# Nanobody substitutions against a YdhG-like domain

The nanobody covers a patch of helix and loop on a YdhG-like domain-containing protein from Bacteroidota, where leucines, valines and exposed backbone lie beside lysines. All structures, and all verdicts on whether binding strengthens, weakens or holds, are computed rather than measured.

Target sequence: MKTFKDVDEYINIFLSEGQESLKEMRSVITKLLVVPGESISYEMPAYNINGRPLLYFASFKNHIGFYALPSAHAEFYKGLAKYKKGKGSVQFPLAERLPLELISKIVKFRVTKIL

Starting nanobody: EVQLVESGGGVVQPGGSLRLSCAASGFIFSIAFMYWYRQAAGIERELIASIIKNRYTGYVKSVKGRFTISRDNSENTMYLQMNSLRAEDTGLYYCATDTADVAGPEESLHWGQGTLVTVSS

Predicted complex (target, then binder):
């Protein structure tokens, strides 16, 4: 199933551990913006502010892929250094606790740049 | 020192309006992420609205269309205009800011003391 109606439908296809990590990631964004622009784009959860891209994330077998644009990843490269990089993404292992404080800082940085 | 002082709470009838104010000092107000939270008796504080610069506002479903968050950067003051008030809006209303202290990645909000809103007939 490659197309999802919304982020709720997307999260529901994963096992409970993946669902928990995805919900944590979603919560970081909603705690900052309350109701960000939320949709499915590129077959993954996608977020925007006033129609401008903010970030994307997706769950894979063993990690969460996090895509906050190259400039945000460069700005936080030291805090992200220990994580594997994918094509355009940072990979957060599902076996480890998500670095929610770091993710929140990155999201705030992106929000500040857009606005 | 970050300081937030709420005002404008009171008793109002259902369907009425109130305007809350949050006077801020001790940080760069114009770029701060500012929030309104509320707390009904026996319940955890809940985030109800956010404003970032003068470019973004967000509202929870229960208040969207009835409440308007705004800010005046020249007076370092945030506002919450509350219209069409309902009994379930009764509670302590707090302003909060996330100044993101560079010393750590903590989720630390700075809070005011709260202002009480009572909606009763």
């Amino acid at each position: 199933m490659k197309t999802f109606k919304d982020v709720d439908e997307y999260i529901n296809i994963f096992l409970s551990e993946g669902q928990e990590s995805l919900k944590e990631m979603r919560s970081v964004i909603t705690k900052l913006l309350v109701v960000p622009g939320e949709s499915i784009s590129y077959e993954m959860p996608a977020y925007n502010i006033n129609g401008r891209p903010l970030l994307y994330f997706a769950s894979f077998k063993n990690h969460i892929g996090f895509y906050a644009l190259p400039s945000a990843h460069a700005e936080f490269y030291k805090g992200l250094a220990k994580y594997k990089k994918g094509k355009g993404s940072v990979q957060f292992p599902l076996a480890e606790r998500l670095p929610l404080e770091l993710i929140s800082k990155i999201v705030k940085f992106r929000v500040t740049k857009i606005l | 020192e970050v300081q937030l002082v709420e005002s404008g709470g009171g008793v109002v009838q259902p369907g009425g309006s109130l305007r809350l104010s949050c006077a801020a000092s001790g940080f760069i107000f114009s770029i701060a992420f500012m929030y309104w939270y509320r707390q009904a008796a026996g319940i955890e504080r809940e985030l109800i609205a956010s404003i970032i610069k003068n470019r973004y506002t967000g509202y929870v479903k229960s208040v969207k269309g009835r409440f308007t968050i705004s800010r005046d950067n020249s007076e370092n003051t945030m506002y919450l205009q509350m219209n069409s008030l309902r009994a379930e809006d009764t509670g302590l209303y707090y302003c909060a800011t996330d100044t993101a202290d560079v010393a750590g990645p903590e989720e630390s909000l700075h809070w005011g003391q709260g202002t009480l809103v009572t909606v009763s007939s």

Numbering runs sequentially along each chain, with no antibody scheme. Residues belong to the binder unless marked as the target's. Each mutant is made from and compared with the incumbent, the best design so far.

1. Ser50Asp and Tyr56Leu alter CDR2. Ser50 grazes target Leu32, Leu33 and Val34, while Tyr56 hydrogen-bonds to the backbone of target Leu33 and Val35 and rests against target Leu33 and Leu115. After these substitutions, predicted affinity is lower. No reliable pose emerges. Losing the tyrosine's contacts or placing a charge beside nonpolar residues could each be responsible.

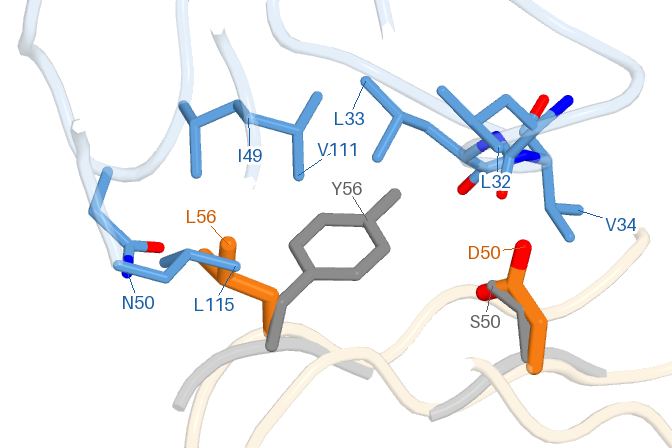
Tyr56Leu and Ser50Asp overlaid on the earlier pose near target Leu33, Val34 and Leu115, with old side chains gray, new ones orange and target residues blue. Dashes in these pictures mark polar contacts in a single prediction; the description keeps to bonds found in a majority of the models.

2. Gly58Trp and Tyr59Met replace CDR2 residues that lightly touch the target around its Val34. The model expects binding to fall. It cannot place this mutant with confidence, possibly because tryptophan needs room that glycine does not.

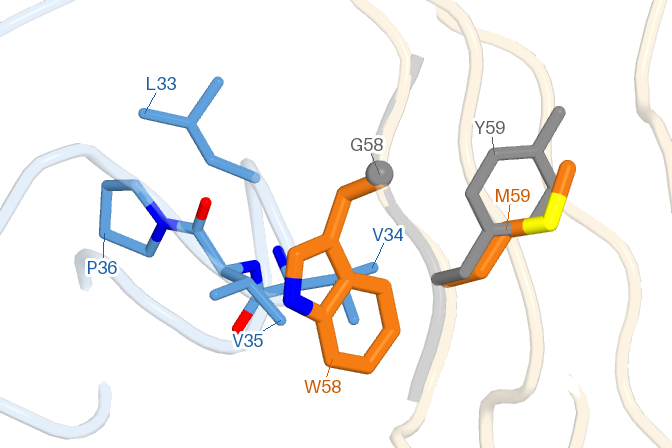
Gly58Trp and Tyr59Met overlaid on the earlier pose beside target Leu33 through Pro36.

3. Tyr59Ile changes a CDR2 residue that brushes target Val34 and Val35, and Val102Gly a CDR3 residue without steady contact. In silico, affinity improves, and both are carried forward. Ile59 keeps the light contacts, Gly102 just reaches target Lys105 and Lys108, and Ser50 gains a hydrogen bond to the backbone of target Leu33. Glycine may let CDR3 settle closer, but neither substitution can be credited alone.

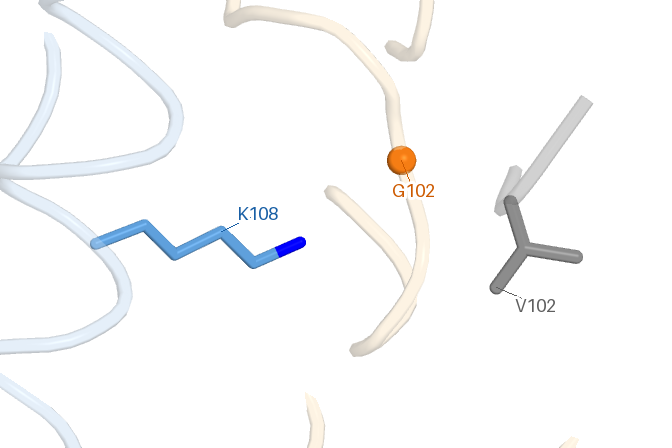
Val102Gly near target Lys108, with the old binder overlaid on the new pose.

4. Tyr35Phe removes the hydroxyl from a CDR1 residue that lies against target Leu32 and hydrogen-bonds to its backbone. This mutant is predicted to bind more strongly and becomes the incumbent. The ring keeps its packing, and the Ser50 hydrogen bond moves from target Leu33 to the backbone of target Leu32. Serine apparently satisfies that backbone, making the tyrosine hydroxyl dispensable.

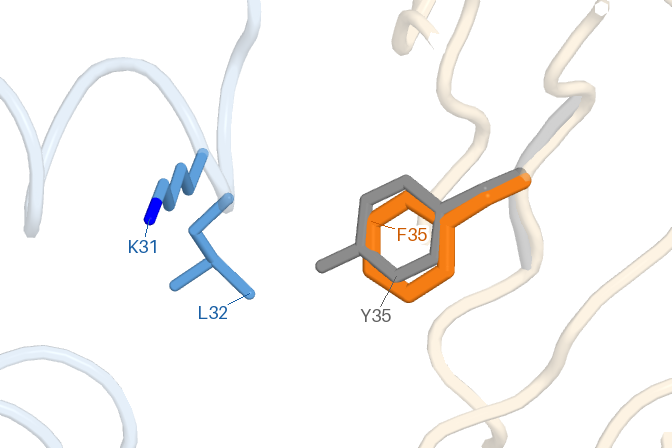
Tyr35Phe beside target Lys31 and Leu32.

5. Lys53Val and Gly102Gln replace a CDR2 lysine resting on target Leu115 and the glycine skimming target Lys105. Modelled with the target, the mutant appears a far weaker binder. It has no dependable pose. Valine may lack lysine's reach, or glutamine may restrict the CDR3 backbone.

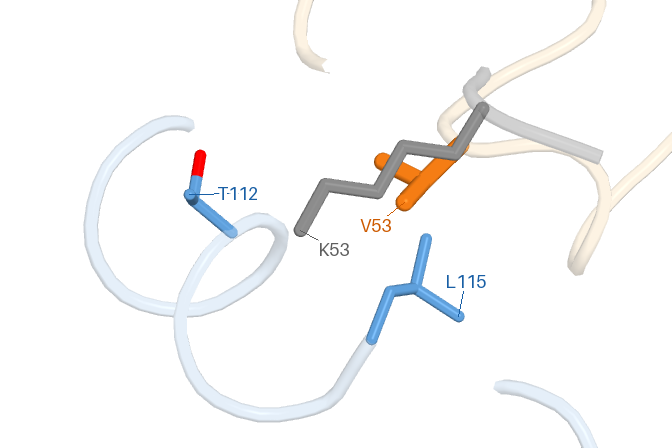
Lys53Val beside target Thr112 and Leu115.

6. Phe33Asn replaces a CDR1 ring nestled against target Leu32, Lys108 and Val111. Arg55Lys changes a CDR2 residue that hydrogen-bonds to target Asn50 and Leu115 and leans on the latter. After both, predicted affinity is much lower, and the pose is uncertain. A small amide seems a poor substitute for the ring, though the lysine may contribute.

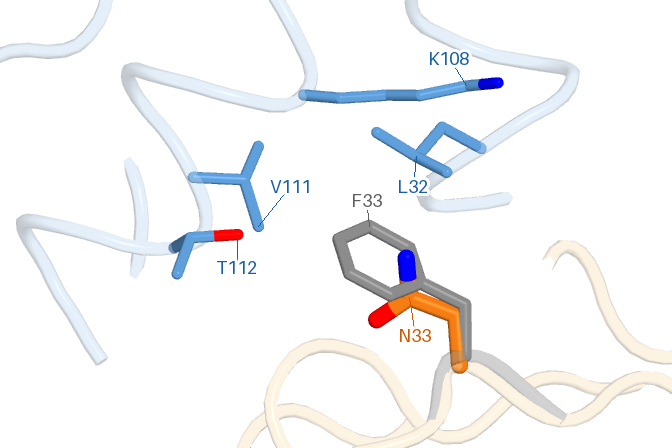
Phe33Asn overlaid on the earlier pose near target Leu32, Lys108 and Val111.

7. Phe35Tyr returns the hydroxyl to the ring on target Leu32, and Ser108Asp changes a CDR3 residue with no lasting contact. The model expects binding to fall. Tyr35 packs without regaining its hydrogen bond, Ser50 bonds to the backbone of target Leu33 again, and Asp108 finds no steady partner. Mutant 4 suggests that the hydroxyl is the liability.

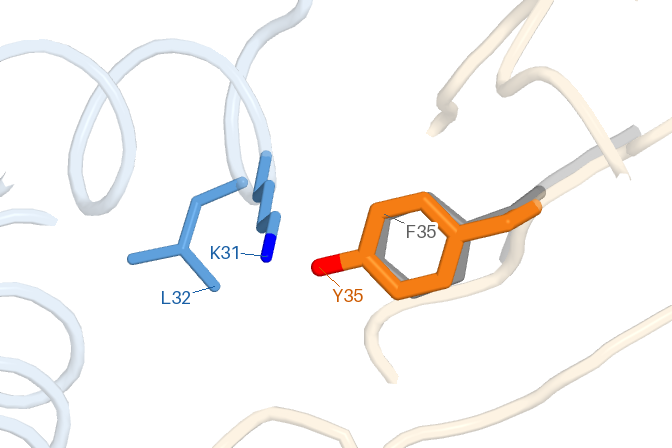
Phe35Tyr beside target Lys31 and Leu32.

8. Ile28Thr alters a CDR1 residue that makes no regular contact with the target. Computed affinity is on par with the incumbent, which stays. Threonine also remains off the interface, which probably explains the tolerance.

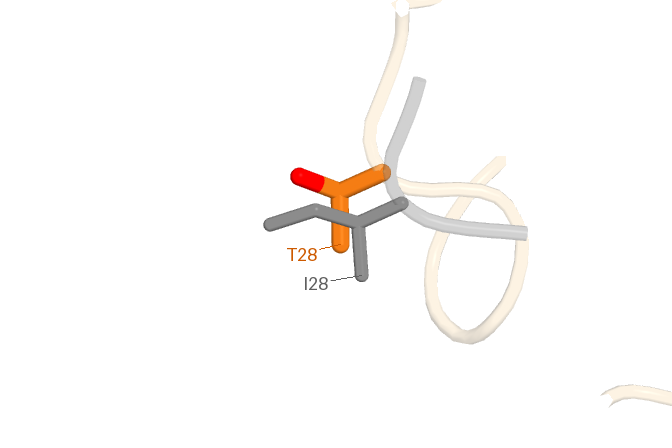
Ile28Thr, with no target residue close enough to draw.

9. Phe35Leu and Gly58Phe replace the ring on target Leu32 and the glycine grazing target Leu33, Val34 and Val35. This mutant is predicted to bind far more weakly. No convincing complex forms in the model. Leucine may underfill the ring's space, while bulk at 58 may crowd the target loop, as suspected in mutant 2.

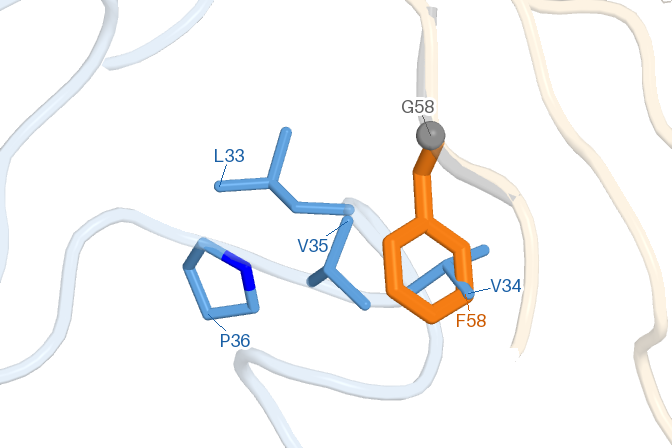
Gly58Phe overlaid on the earlier pose beside target Leu33 through Pro36.

10. Ile59Val trims one carbon from a side chain that brushes target Val34 and Val35. The modelled mutant appears a weaker binder. Valine touches the same residues, while a Tyr56 hydrogen bond shifts from the backbone of target Leu33 to that of target Val34. The direct contacts do not explain the loss; isoleucine may help position CDR2.

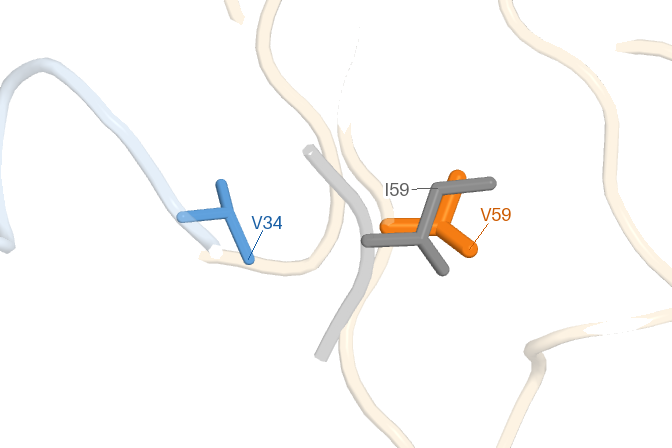
Ile59Val beside target Val34.

11. Lys53Ile and Pro105Glu change the lysine on target Leu115 and a CDR3 proline just touching target Lys105. Predicted affinity is much lower afterward, with no trustworthy pose. Both mutants with a beta-branched residue at 53 fare badly, hinting that the long, flexible lysine matters, but each carries a second substitution.

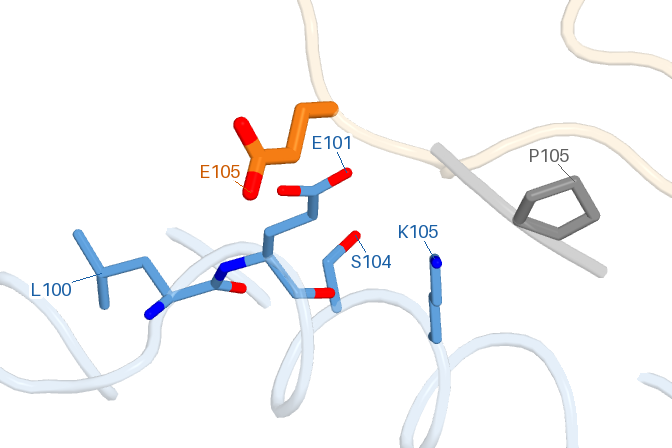
Pro105Glu overlaid on the earlier pose near target Glu101, Ser104 and Lys105.

12. Ser50Asn and Ile52Val alter CDR2, where the serine bonds to the backbone of target Leu32 and the isoleucine meets target Leu115. The model expects binding to fall. The asparagine bonds to the backbone of target Leu32 and Val34, and Val52 still meets target Leu115. However, framework Leu47 and Val60 lose their packing on target Lys31 and Val34 respectively, and Tyr56 loses its bond to target Leu33. The local gain seems to cost the neighbors their fit.

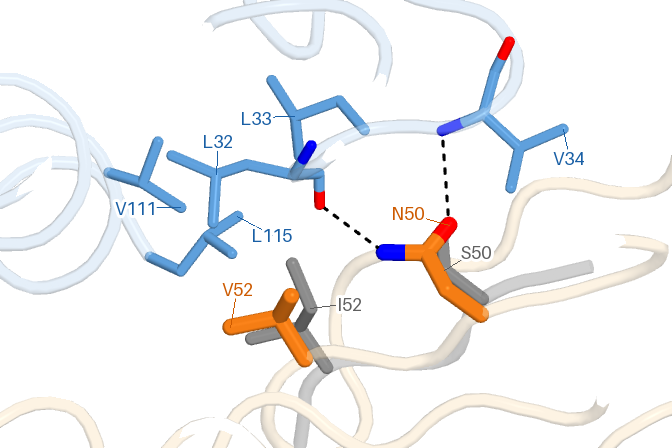
Ser50Asn and Ile52Val near target Leu32, Val34 and Leu115.

13. Phe35His and Arg55Lys replace the ring on target Leu32 and the arginine contacting target Asn50 and Leu115. In silico, affinity declines sharply, and the pose is unresolved. Histidine may be too polar for the leucine contact, although Arg55Lys, shared with mutant 6, remains a suspect.

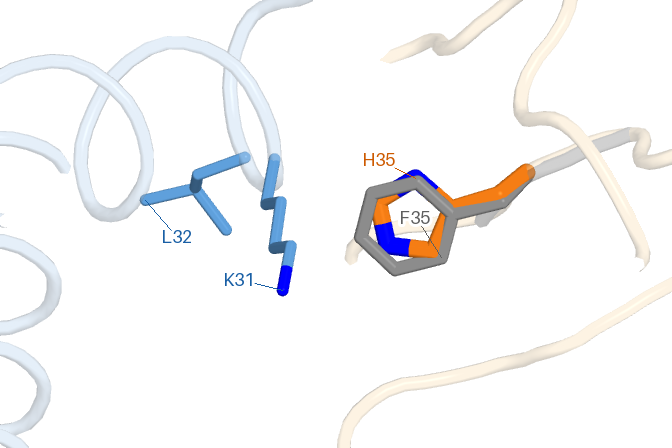
Phe35His overlaid on the earlier pose beside target Lys31 and Leu32.

14. Phe35Leu shrinks the side chain on target Leu32, and Ile52Trp enlarges one on target Leu115. This mutant is predicted to bind far more weakly. It adopts a different pose, with Trp52 against target Lys105 and Lys108 and Leu35 lacking steady contact. The pair probably no longer matches the shape of the original patch.

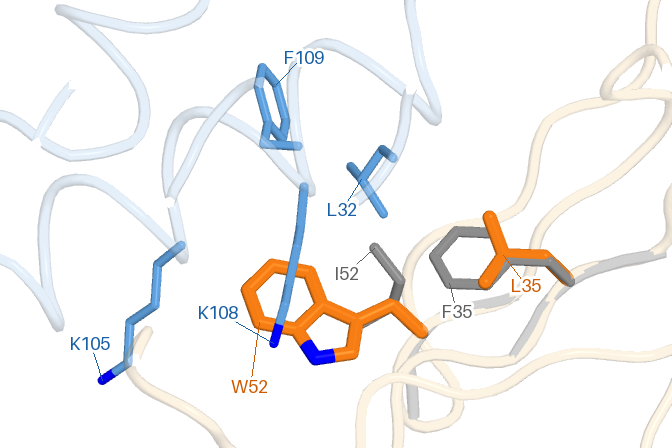
Ile52Trp and Phe35Leu near target Leu32, Lys105 and Lys108, with the old binder overlaid on the new pose.

15. Pro105Thr replaces the CDR3 proline that skims target Lys105. Modelled in complex, the mutant appears a far stronger binder and becomes the incumbent. Thr105 only grazes target Glu101 and Ser104, but its neighbors engage. The Gly102 backbone bonds to target Lys108, and Ala103 packs against target Glu101 while its backbone bonds to target Ser104. Asp98 gives up its packing on target Lys108. Removing proline's constraint plausibly lets the loop lie along the helix.

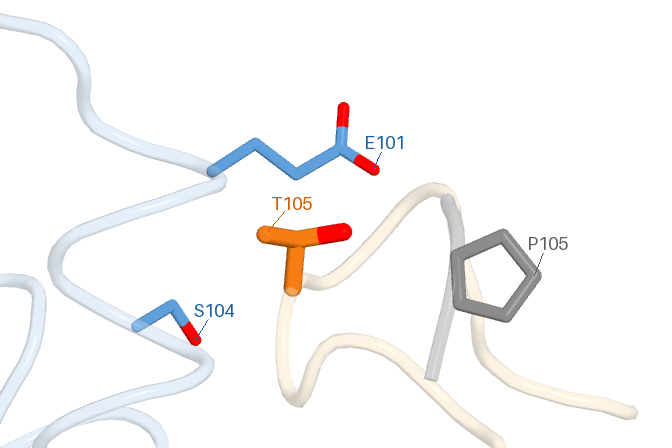
Pro105Thr near target Glu101 and Ser104, with the old binder overlaid on the new pose.

16. Arg55His and Tyr56Phe change two residues resting on target Leu115; the tyrosine also bonds to the backbone of target Leu33 and Val35. After these substitutions, predicted affinity is lower. Phe56 keeps the packing but loses the hydrogen bonds. The His55 backbone bonds to target Asn50, and Ile52 and Asp98 gain packing on target Val111 and Lys108 respectively. The missing hydroxyl is the likeliest cause, though it is not tested alone.

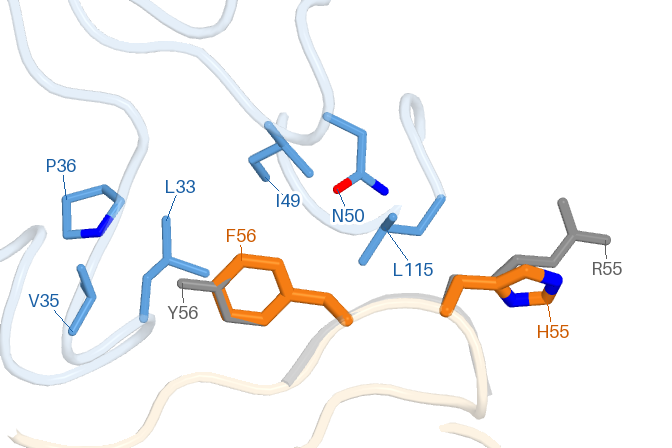
Tyr56Phe and Arg55His near target Leu33, Val35, Asn50 and Leu115.

17. Thr105Gly removes a side chain in light contact with target Glu101 and Ser104. The model expects binding to fall. Gly105 still brushes target Ser104, but Ala103 and Gly104 lose their backbone bonds to it. Ala103 also leaves target Glu101, which the like-charged Glu107 now approaches. Glycine may leave the loop too loose, whereas proline may hold it in an unsuitable shape.

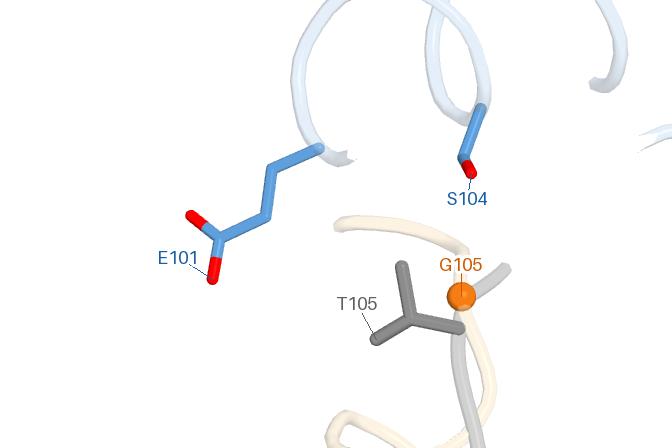
Thr105Gly beside target Glu101 and Ser104.

18. Phe33Glu puts a carboxylate in place of the ring against target Leu32, Lys108 and Val111. In silico, affinity declines steeply, and no reliable pose remains. The nearby lysine apparently cannot compensate for lost packing and a charge among nonpolar side chains.

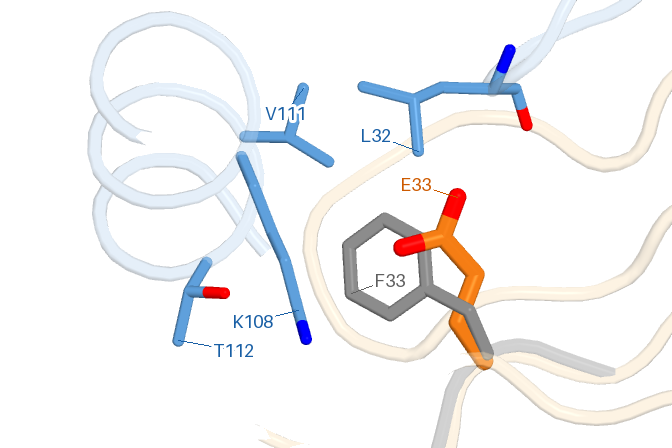
Phe33Glu overlaid on the earlier pose near target Leu32, Lys108 and Val111.

The best design overall is mutant 15, carrying Tyr35Phe, Tyr59Ile, Val102Gly and Pro105Thr. Its interface is modelled with confidence, and it is predicted to bind far better than the start.

Final sequence: EVQLVESGGGVVQPGGSLRLSCAASGFIFSIAFMFWYRQAAGIERELIASIIKNRYTGIVKSVKGRFTISRDNSENTMYLQMNSLRAEDTGLYYCATDTADGAGTEESLHWGQGTLVTVSS

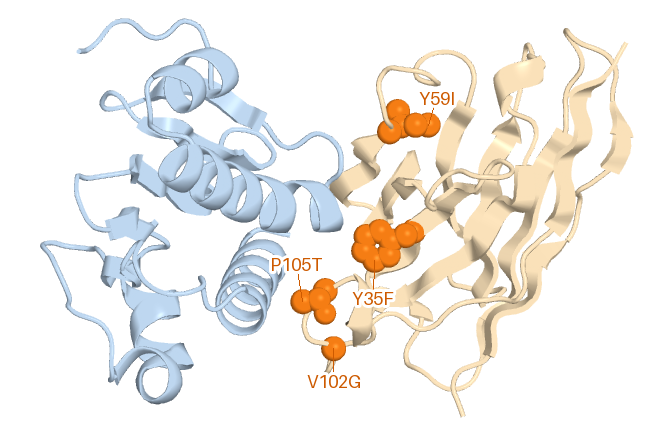
The whole final complex, with the target pale blue, the binder pale orange and side chains that differ from the start as orange spheres.

The predictions favor a binder that covers this target's nonpolar patch and satisfies the adjacent backbone. Phenylalanines at 33 and 35 cover target Leu32, while Ile52, Lys53, Arg55 and Tyr56 gather around target Leu115, and Leu47 and Val60 meet target Val34. Hydroxyls suit Ser50 and Tyr56, where they bond to target backbone, but not position 35. Isoleucine is preferred to valine at 59.

In CDR3, the predictions favor threonine at 105 over proline or glycine, with small residues at 102 to 104 offering their backbone to the target helix. Acidic Asp98 and Glu106 form salt bridges with target Lys108 and Lys31 respectively. The predictions argue against an acid at 33 and, less certainly because the substitutions come in pairs, against bulk at 50, 52 or 58, beta-branching at 53, and leucine or histidine at 35.